The target was a BrnT family toxin from Pseudomonadota.

Target sequence: MEISFDPDKSERNEIERGLSFTLVEEMDWTAIIIEEDIRKEYGERRYEVLGMIEDRLHVVVFTPRGDRIHVISLRKANLREVKRYDENT

Starting minibinder sequence: QSPEEEFQLMLAEVRRQKKIGDIEAIEELIEEFRKLNKNAGEKLADYYTIAIVMLKNIKKRLERAQ

Predicted complex (target, then binder):
Amino acid sequence: MEISFDPDKSERNEIERGLSFTLVEEMDWTAIIIEEDIRKEYGERRYEVLGMIEDRLHVVVFTPRGDRIHVISLRKANLREVKRYDENT
Amino acid sequence: QSPEEEFQLMLAEVRRQKKIGDIEAIEELIEEFRKLNKNAGEKLADYYTIAIVMLKNIKKRLERAQ
């Protein structure tokens, strides 16, 4: 899988949350829930994905760019998101 | 019809390919989606990119399992 991201953002996320953006490559993309993120006007379309990395559900926000996705954020899913995932997968 | 409906068809095909597990067929589908991506409107192009990423991930997982 080909991803891109801002290295400084990835480093900060690893420091603050323990999650380098490189982990998005390890997500099981065969079993995801995806929605367009319309919460703000971003200048580009953004998408939010719920997917498993190892044994824990995570949330990825990204924007498609050519043949890659550009990762904007990565975090662990909360309980509501886990329930939603379990009901739809 | 709508880009969202087309995306659901793409996702169904991706799930079918995961079930079959034929790496060569997945590679052919990636190339087909790349061609369709080039002529697609903005939203539909996004969806082709996402589907390609999913197919590449499936392919990589199948290769690791061998």
């Amino acid at each position: 899988m080909e991803i891109s991201f801002d290295p400084d953002k990835s480093e900060r996320n690893e420091i603050e949350r323990g999650l380098s953006f490189t982990l998005v490559e390890e997500m099981d993309w065969t079993a995801i829930i995806i929605e367009e993120d319309i919460r703000k006007e971003y200048g580009e379309r953004r998408y939010e994905v719920l997917g498993m990395i190892e044994d824990r559900l995570h949330v990825v926000v990204f924007t498609p760019r050519g043949d890659r996705i550009h990762v904007i954020s990565l975090r662990k899913a909360n309980l509501r998101e886990v329930k939603r995932y379990d009901e739809n997968t | 019809q709508s880009p969202e409906e087309e995306f659901q068809l793409m996702l169904a095909e991706v799930r079918r390919q995961k079930k079959i597990g034929d790496i060569e067929a997945i590679e052919e589908l990636i190339e087909e989606f790349r061609k369709l991506n080039k002529n697609a409107g903005e939203k539909l192009a996004d969806y082709y990119t996402i589907a390609i990423v999913m197919l590449k991930n499936i392919k990589k997982r199948l290769e690791r399992a061998q």

All structures and outcomes were computational predictions, and nothing was measured in the laboratory.

The first variant, D46H/R64K, altered the binder's third helix. Asp46 had formed a salt bridge with target Arg45, a hydrogen bond with target Tyr47 and a contact with target Pro64, while Arg64 had paired with target Glu26. In silico, the variant matched the starting design, which was retained. His46 kept the hydrogen bond and lay against the same residues, whereas Lys64 found no lasting partner, suggesting that neither salt bridge was essential.

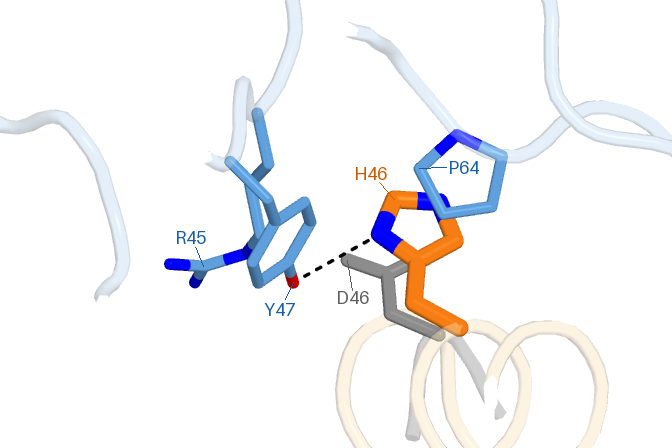
D46H, with the old side chain in gray, the new one in orange, and target Arg45, Tyr47 and Pro64 in blue. Here and below, any dashes link polar atoms that lie close in one sampled model; the text follows the consensus of the predictions, so the two can differ.

R34N/D46Y replaced Asp46 together with Arg34, a second-helix residue that had paired with target Asp67. This variant underperformed the start by a wide margin in silico. Asn34 made no stable contact, and Tyr46 rested on target Arg45 and Pro64 without bonding to target Tyr47. Lost polar contacts at either site could have been responsible.

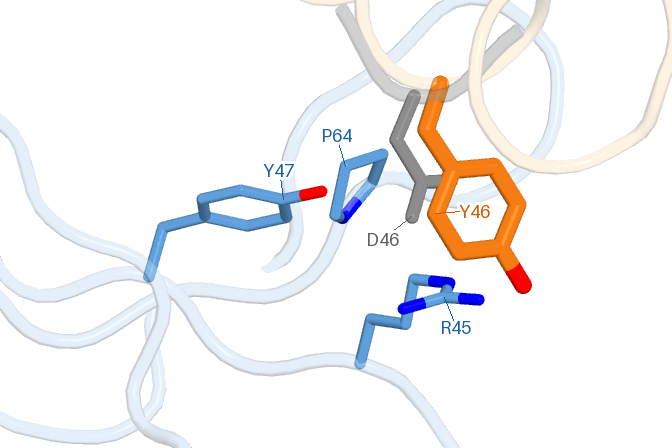
D46Y beside target Arg45, Tyr47 and Pro64.

In D46W/M54T, Asp46 was changed along with third-helix Met54, which had lain against target Trp29. The pair severely underperformed the start in silico. Thr54 still reached that tryptophan, but Trp46 made none of the aspartate's polar contacts, and the binder shifted on the target. The bulky indole may have fitted poorly, although its effect was not isolated.

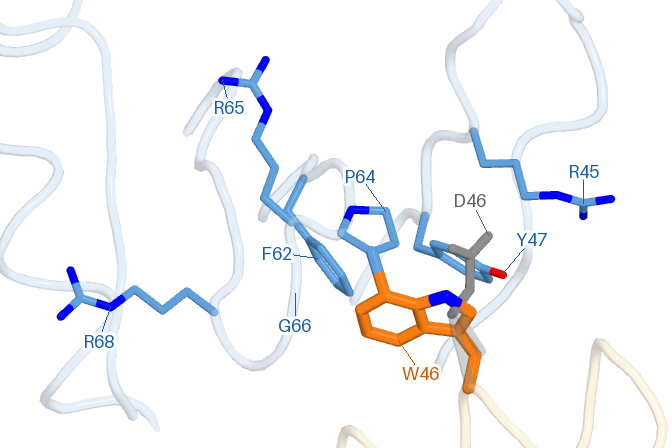
D46W among target residues including Arg45, Tyr47, Phe62 and Pro64.

D46A/V53A/K60Q changed three third-helix residues: Asp46, Val53, which had touched target Ile69, and Lys60, which had no regular partner. In silico, it underperformed the starting design. The binder moved, leaving Ala46 touching only target Tyr47, while Ala53 met target Ile69 and formed a backbone hydrogen bond with target Glu2. The new bond apparently did not compensate for the shortened side chains.

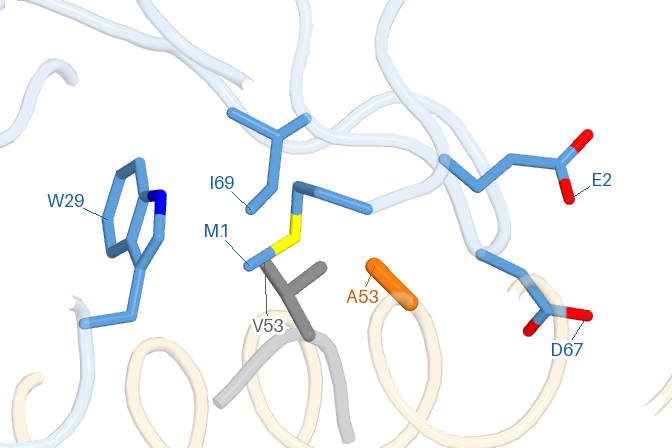
V53A with target Met1, Glu2, Trp29, Asp67 and Ile69.

N57D/K60F replaced Lys60 and, one turn earlier, Asn57, which had hydrogen-bonded to the backbone of target Met27 and touched target Trp29. The result was level with the start in silico and was not carried forward. Asp57 contacted target Met1 and Trp29 but lost the hydrogen bond and approached the similarly charged target Asp28; Phe60 stayed unengaged. The contacts did not explain why this was tolerated.

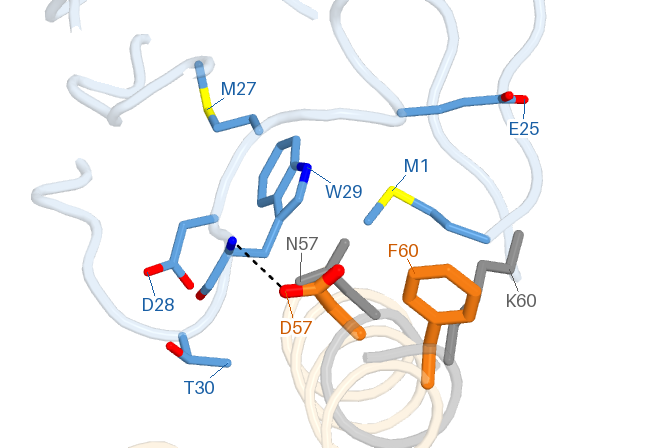
N57D/K60F near target residues including Met1, Met27, Asp28 and Trp29.

D46I/N57M put hydrophobic side chains where the binder had hydrogen-bonded to target Tyr47 and Met27. It greatly underperformed the start in silico. Ile46 lay against target Tyr47 and Pro64, and Met57 against target Glu25 and Trp29, but neither bond survived. Nonpolar contact was probably a poor substitute at one or both sites.

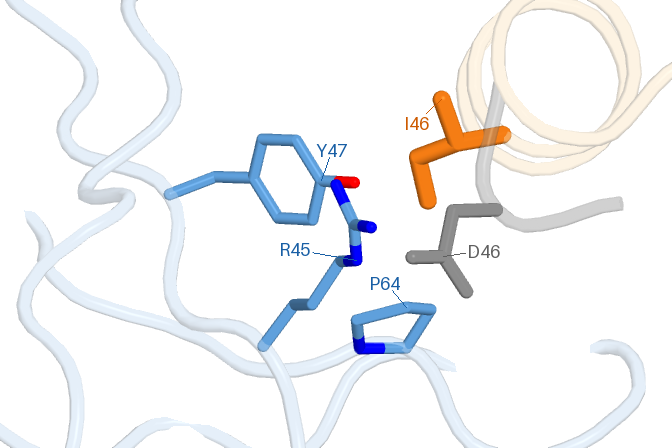
D46I with target Arg45, Tyr47 and Pro64.

F7M/N57Q replaced first-helix Phe7, which had rested on target Ile34, and lengthened the amide that had bonded to target Met27. This combination underperformed the start in silico. Gln57 bonded to the backbones of target Glu25 and Met27, but Met7 only grazed target Ile34, and binder Val53 left target Ile69. The poorer hydrophobic packing may have outweighed the added bonding.

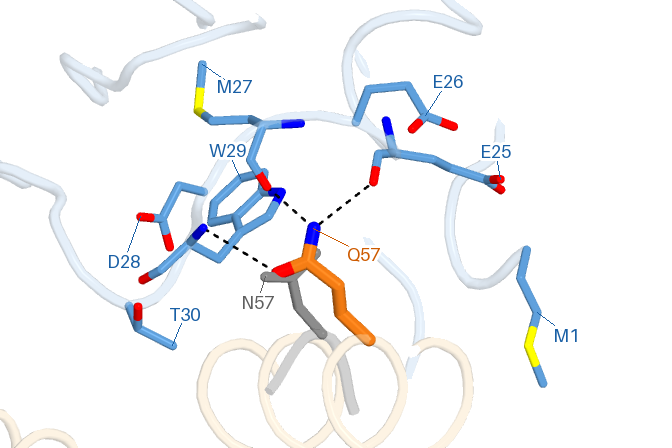
N57Q beside target Met1 and the stretch from Glu25 to Thr30.

F7Y/N37K added a hydroxyl to the ring facing target Ile34 and replaced second-helix Asn37, which had made no consistent contact. In silico, the variant underperformed the start. Tyr7 stayed on target Ile34 and Lys37 bonded to the backbone of target Gly66, but binder Ile50 and Val53 lost target Ile34 and Ile69, respectively. Disturbed packing was again a plausible cause.

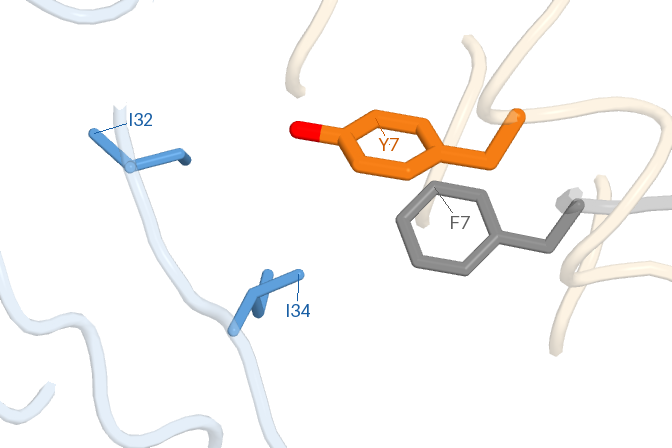
F7Y with target Ile32 and Ile34.

N57Q/R61A changed Asn57 and third-helix Arg61, which had paired with target Asp28 and bonded to the backbones of target Glu26 and Met27. It underperformed the starting design in silico. Gln57 hydrogen-bonded to the target backbone at Glu25, Met27 and Trp29, but Ala61 held no contact, and binder Arg64 lost its salt bridge. Removing Arg61 probably cost more than the glutamine supplied.

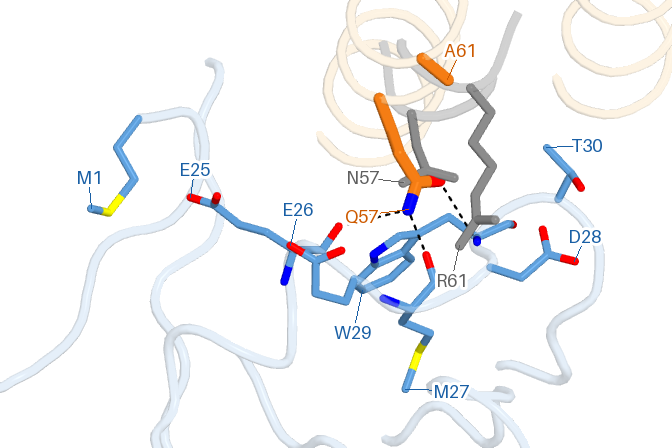
N57Q/R61A facing target Met1 and Glu25 through Thr30.

A25D/N57Q/R61N altered the same two partners of target Met27, plus second-helix Ala25, which had no steady contact. The three replacements together underperformed the start in silico. Neither Asp25 nor Asn61 engaged the target, and Gln57 merely brushed target Glu2 and Glu25. This was consistent with a useful role for Arg61 in the starting design.

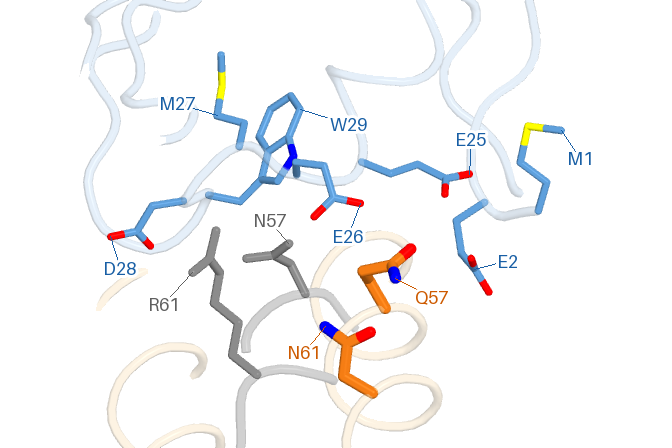
N57Q/R61N with target Met1, Glu2 and Glu25 through Trp29.

D46Q/I50V neutralized Asp46 and shortened third-helix Ile50, which had nestled among target Ile34, Tyr47, Phe62 and Pro64. Relative to the start, it underperformed heavily in silico. Gln46 touched target Arg45 and Pro64 without the former polar bonds, and Val50 reached only target Phe62. An underfilled hydrophobic patch likely compounded the losses at position 46.

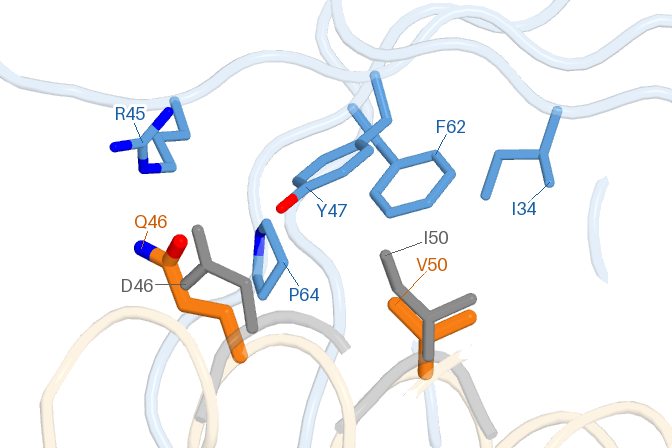
D46Q/I50V with target Ile34, Arg45, Tyr47, Phe62 and Pro64.

F7L/M54A/N57Q replaced Phe7 on target Ile34, Met54 on target Trp29, and Asn57 at the backbone of target Met27. It outperformed the start in silico and became the best design so far. Leu7 and Ala54 kept their predecessors' partners, and Gln57 bonded to the backbones of target Glu25, Met27 and Trp29. In the first helix, Gln8 and Leu11 gained target Ile32, while Arg15 took over from Lys18 at target Thr30. Since earlier Gln57 variants had underperformed, the smaller residues at 7 and 54 may have let the helices settle more favorably, but no single replacement could be credited.

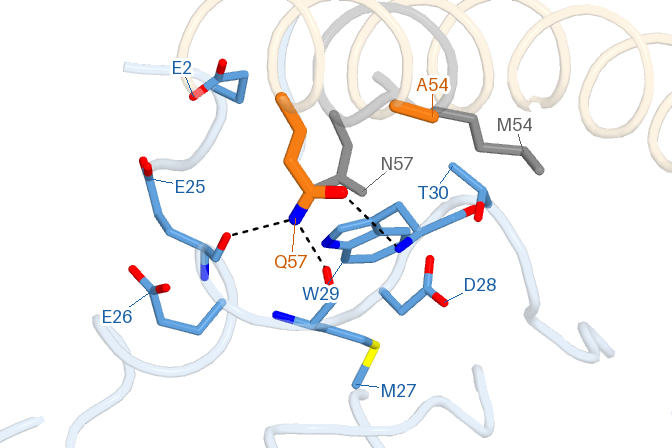
M54A/N57Q beside target Glu2 and Glu25 through Thr30.

On this new background, K43G/V53E/A54M changed third-helix Lys43, which had paired with target Glu36, Val53, which had touched target Glu2 and Trp29, and Ala54, also on that tryptophan. The variant drastically underperformed the best design so far in silico. The binder could not be placed reliably, so no new contacts could be assigned. A carboxylate near target Glu2 and Trp29, a helix-weakening glycine and renewed bulk at 54 were all possible causes.

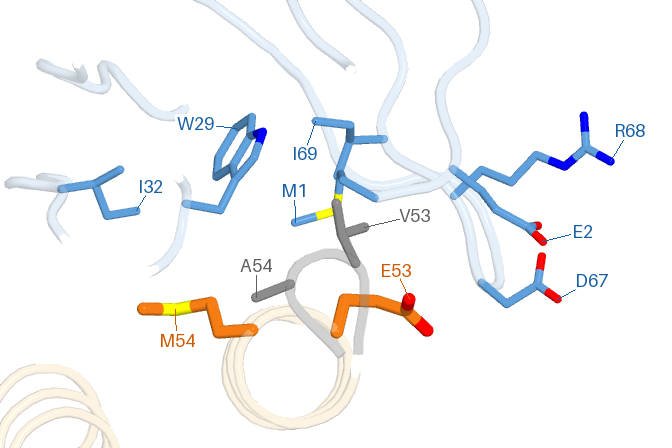
V53E/A54M with target residues including Glu2, Trp29, Asp67 and Ile69.

Y47I/Q57K replaced the binder's own Tyr47, a third-helix residue lying against target Ile34 and Tyr47, and the backbone-bonding Gln57. In silico, it underperformed the best design so far by a large margin. Ile47 lost steady contact, and Lys57 formed a salt bridge with target Glu25 but kept a backbone bond only to that residue. The charge pair apparently could not make up for the lost aromatic packing and amide bonding.

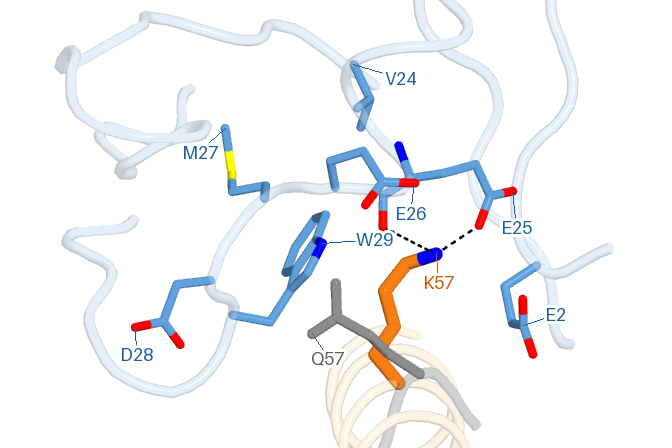
Q57K near target Glu2 and Val24 through Trp29.

R15K/D46E preserved both charges, replacing Arg15, which had bonded to the backbone of target Thr30, and Asp46, the partner of target Arg45 and Tyr47. The pair underperformed the best design so far in silico. Glu46 reproduced the aspartate's interactions, whereas Lys15 scarcely reached target Thr30. That pointed toward the lost backbone bond, though a cost from the longer acid could not be excluded.

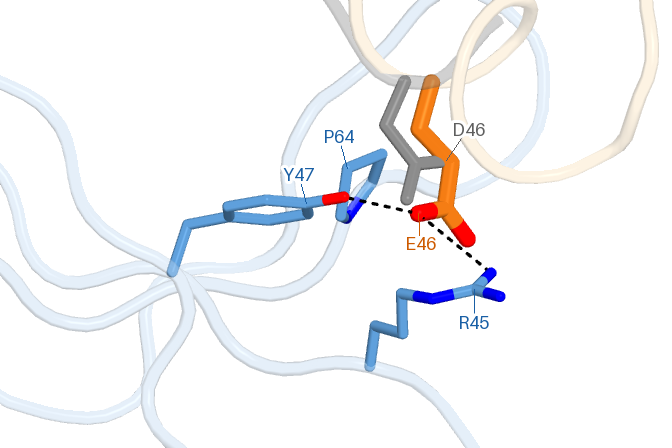
D46E beside target Arg45, Tyr47 and Pro64.

V14T/A54Y/K56Y replaced first-helix Val14, which had skimmed target Thr30, Ala54 on target Trp29, and third-helix Lys56, which had touched target Glu2 and paired with target Asp67. Against the best design so far, it underperformed sharply in silico. Thr14 was disengaged, Tyr54 bonded to target Asp28 and lay on target Trp29 and Thr30, and Tyr56 retained only target Glu2. Binder Leu7 and Gln8 also lost contacts, so crowding at 54 may have added to the loss of the salt bridge.

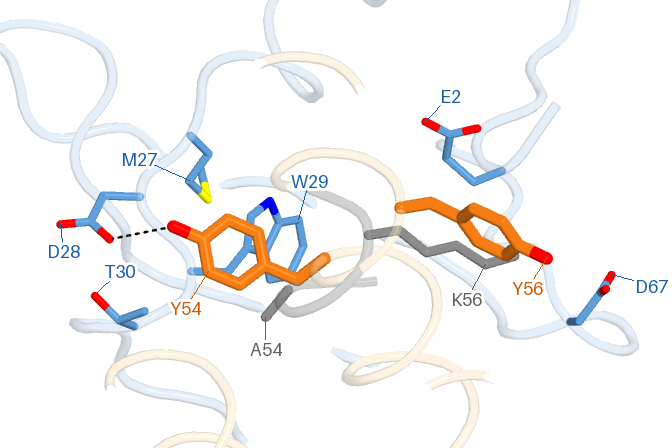
A54Y/K56Y with target Glu2, Met27 through Thr30, and Asp67.

L11F/R15H altered the first helix, where Leu11 had touched target Thr30 and Ile32, and Arg15 had bonded to the backbone of target Thr30. In silico, this variant outperformed the best design so far and took its place. Phe11 rested on target Ile32, His15 preserved the backbone bond, and binder Lys18 regained its hydrogen bond to target Thr30. Together, the rings may have seated the helix better against this loop.

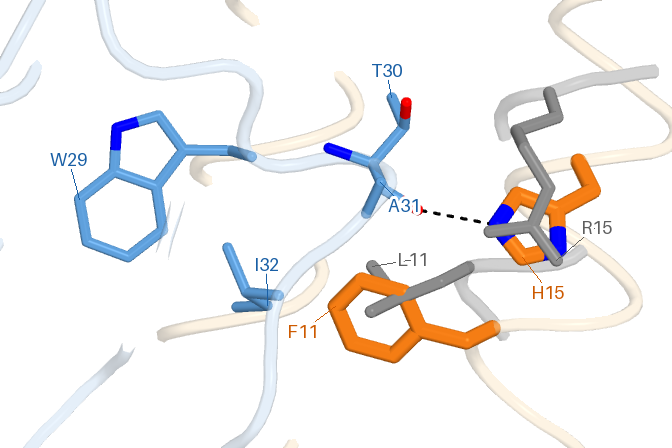
L11F/R15H facing target Trp29, Thr30, Ala31 and Ile32.

F33W/E42P replaced second-helix Phe33, which had no persistent target contact, and third-helix Glu42, which had paired with target Arg45. Its performance in silico was comparable to that of the best design so far, and it was not adopted. Trp33 remained unengaged, while Pro42 hydrogen-bonded to target Arg45 through its own backbone, perhaps offsetting the lost salt bridge.

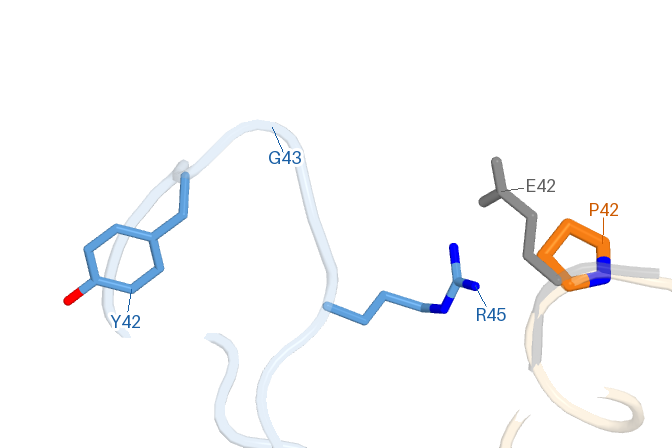
E42P with target Tyr42, Gly43 and Arg45.

The best design overall carried F7L/L11F/R15H/M54A/N57Q. It far outperformed the start in silico, and its interface was predicted with confidence.

Final sequence: QSPEEELQLMFAEVHRQKKIGDIEAIEELIEEFRKLNKNAGEKLADYYTIAIVALKQIKKRLERAQ

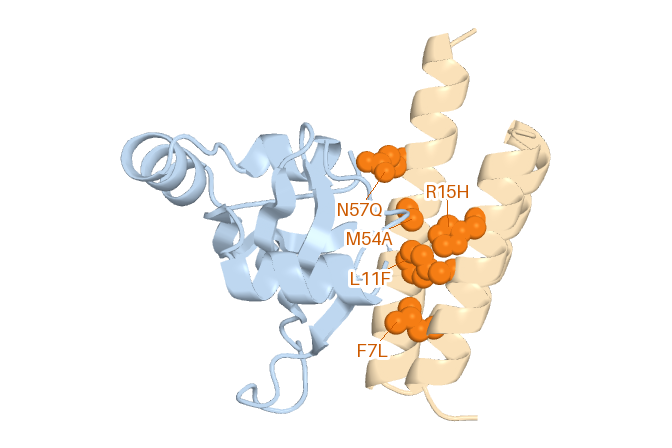
The final complex, with the target in pale blue, the binder in pale orange, and side chains that differ from the start as orange spheres.

The predictions favored a binder whose third helix laid hydrophobic side chains on target Trp29, Ile34, Phe62 and Ile69, with isoleucine at 50, valine at 53 and a small alanine at 54. Polar residues flanked this core. Position 46 suited aspartate or histidine, each hydrogen-bonded to target Tyr47, and Thr49 bonded to the backbone of target Gly66. Glutamine at 57 engaged the target backbone at Glu25, Met27 and Trp29, but was favored only alongside Leu7 and Ala54. Binder Arg34 and Lys56 complemented target Asp67, while Glu42, Lys43 and Lys60 paired with target Arg45, Glu36 and Glu25, respectively. On the first helix, the preferred arrangement placed hydrophobic Leu7 and Phe11 on target Ile34 and Ile32, with hydrogen-bond donors at 15 and 18 reaching target Thr30.

The predictions disfavored variants that lost the hydrogen bond at 46, shortened Ile50, placed alanine or an acid at 53, removed the binder's aromatic ring at 47, or put tyrosines at 54 and 56. The same held for lysine at 15 or 57 and for removing Arg61 from the starting design. Because every variant combined replacements, these preferences were more secure for the combinations than for any single residue.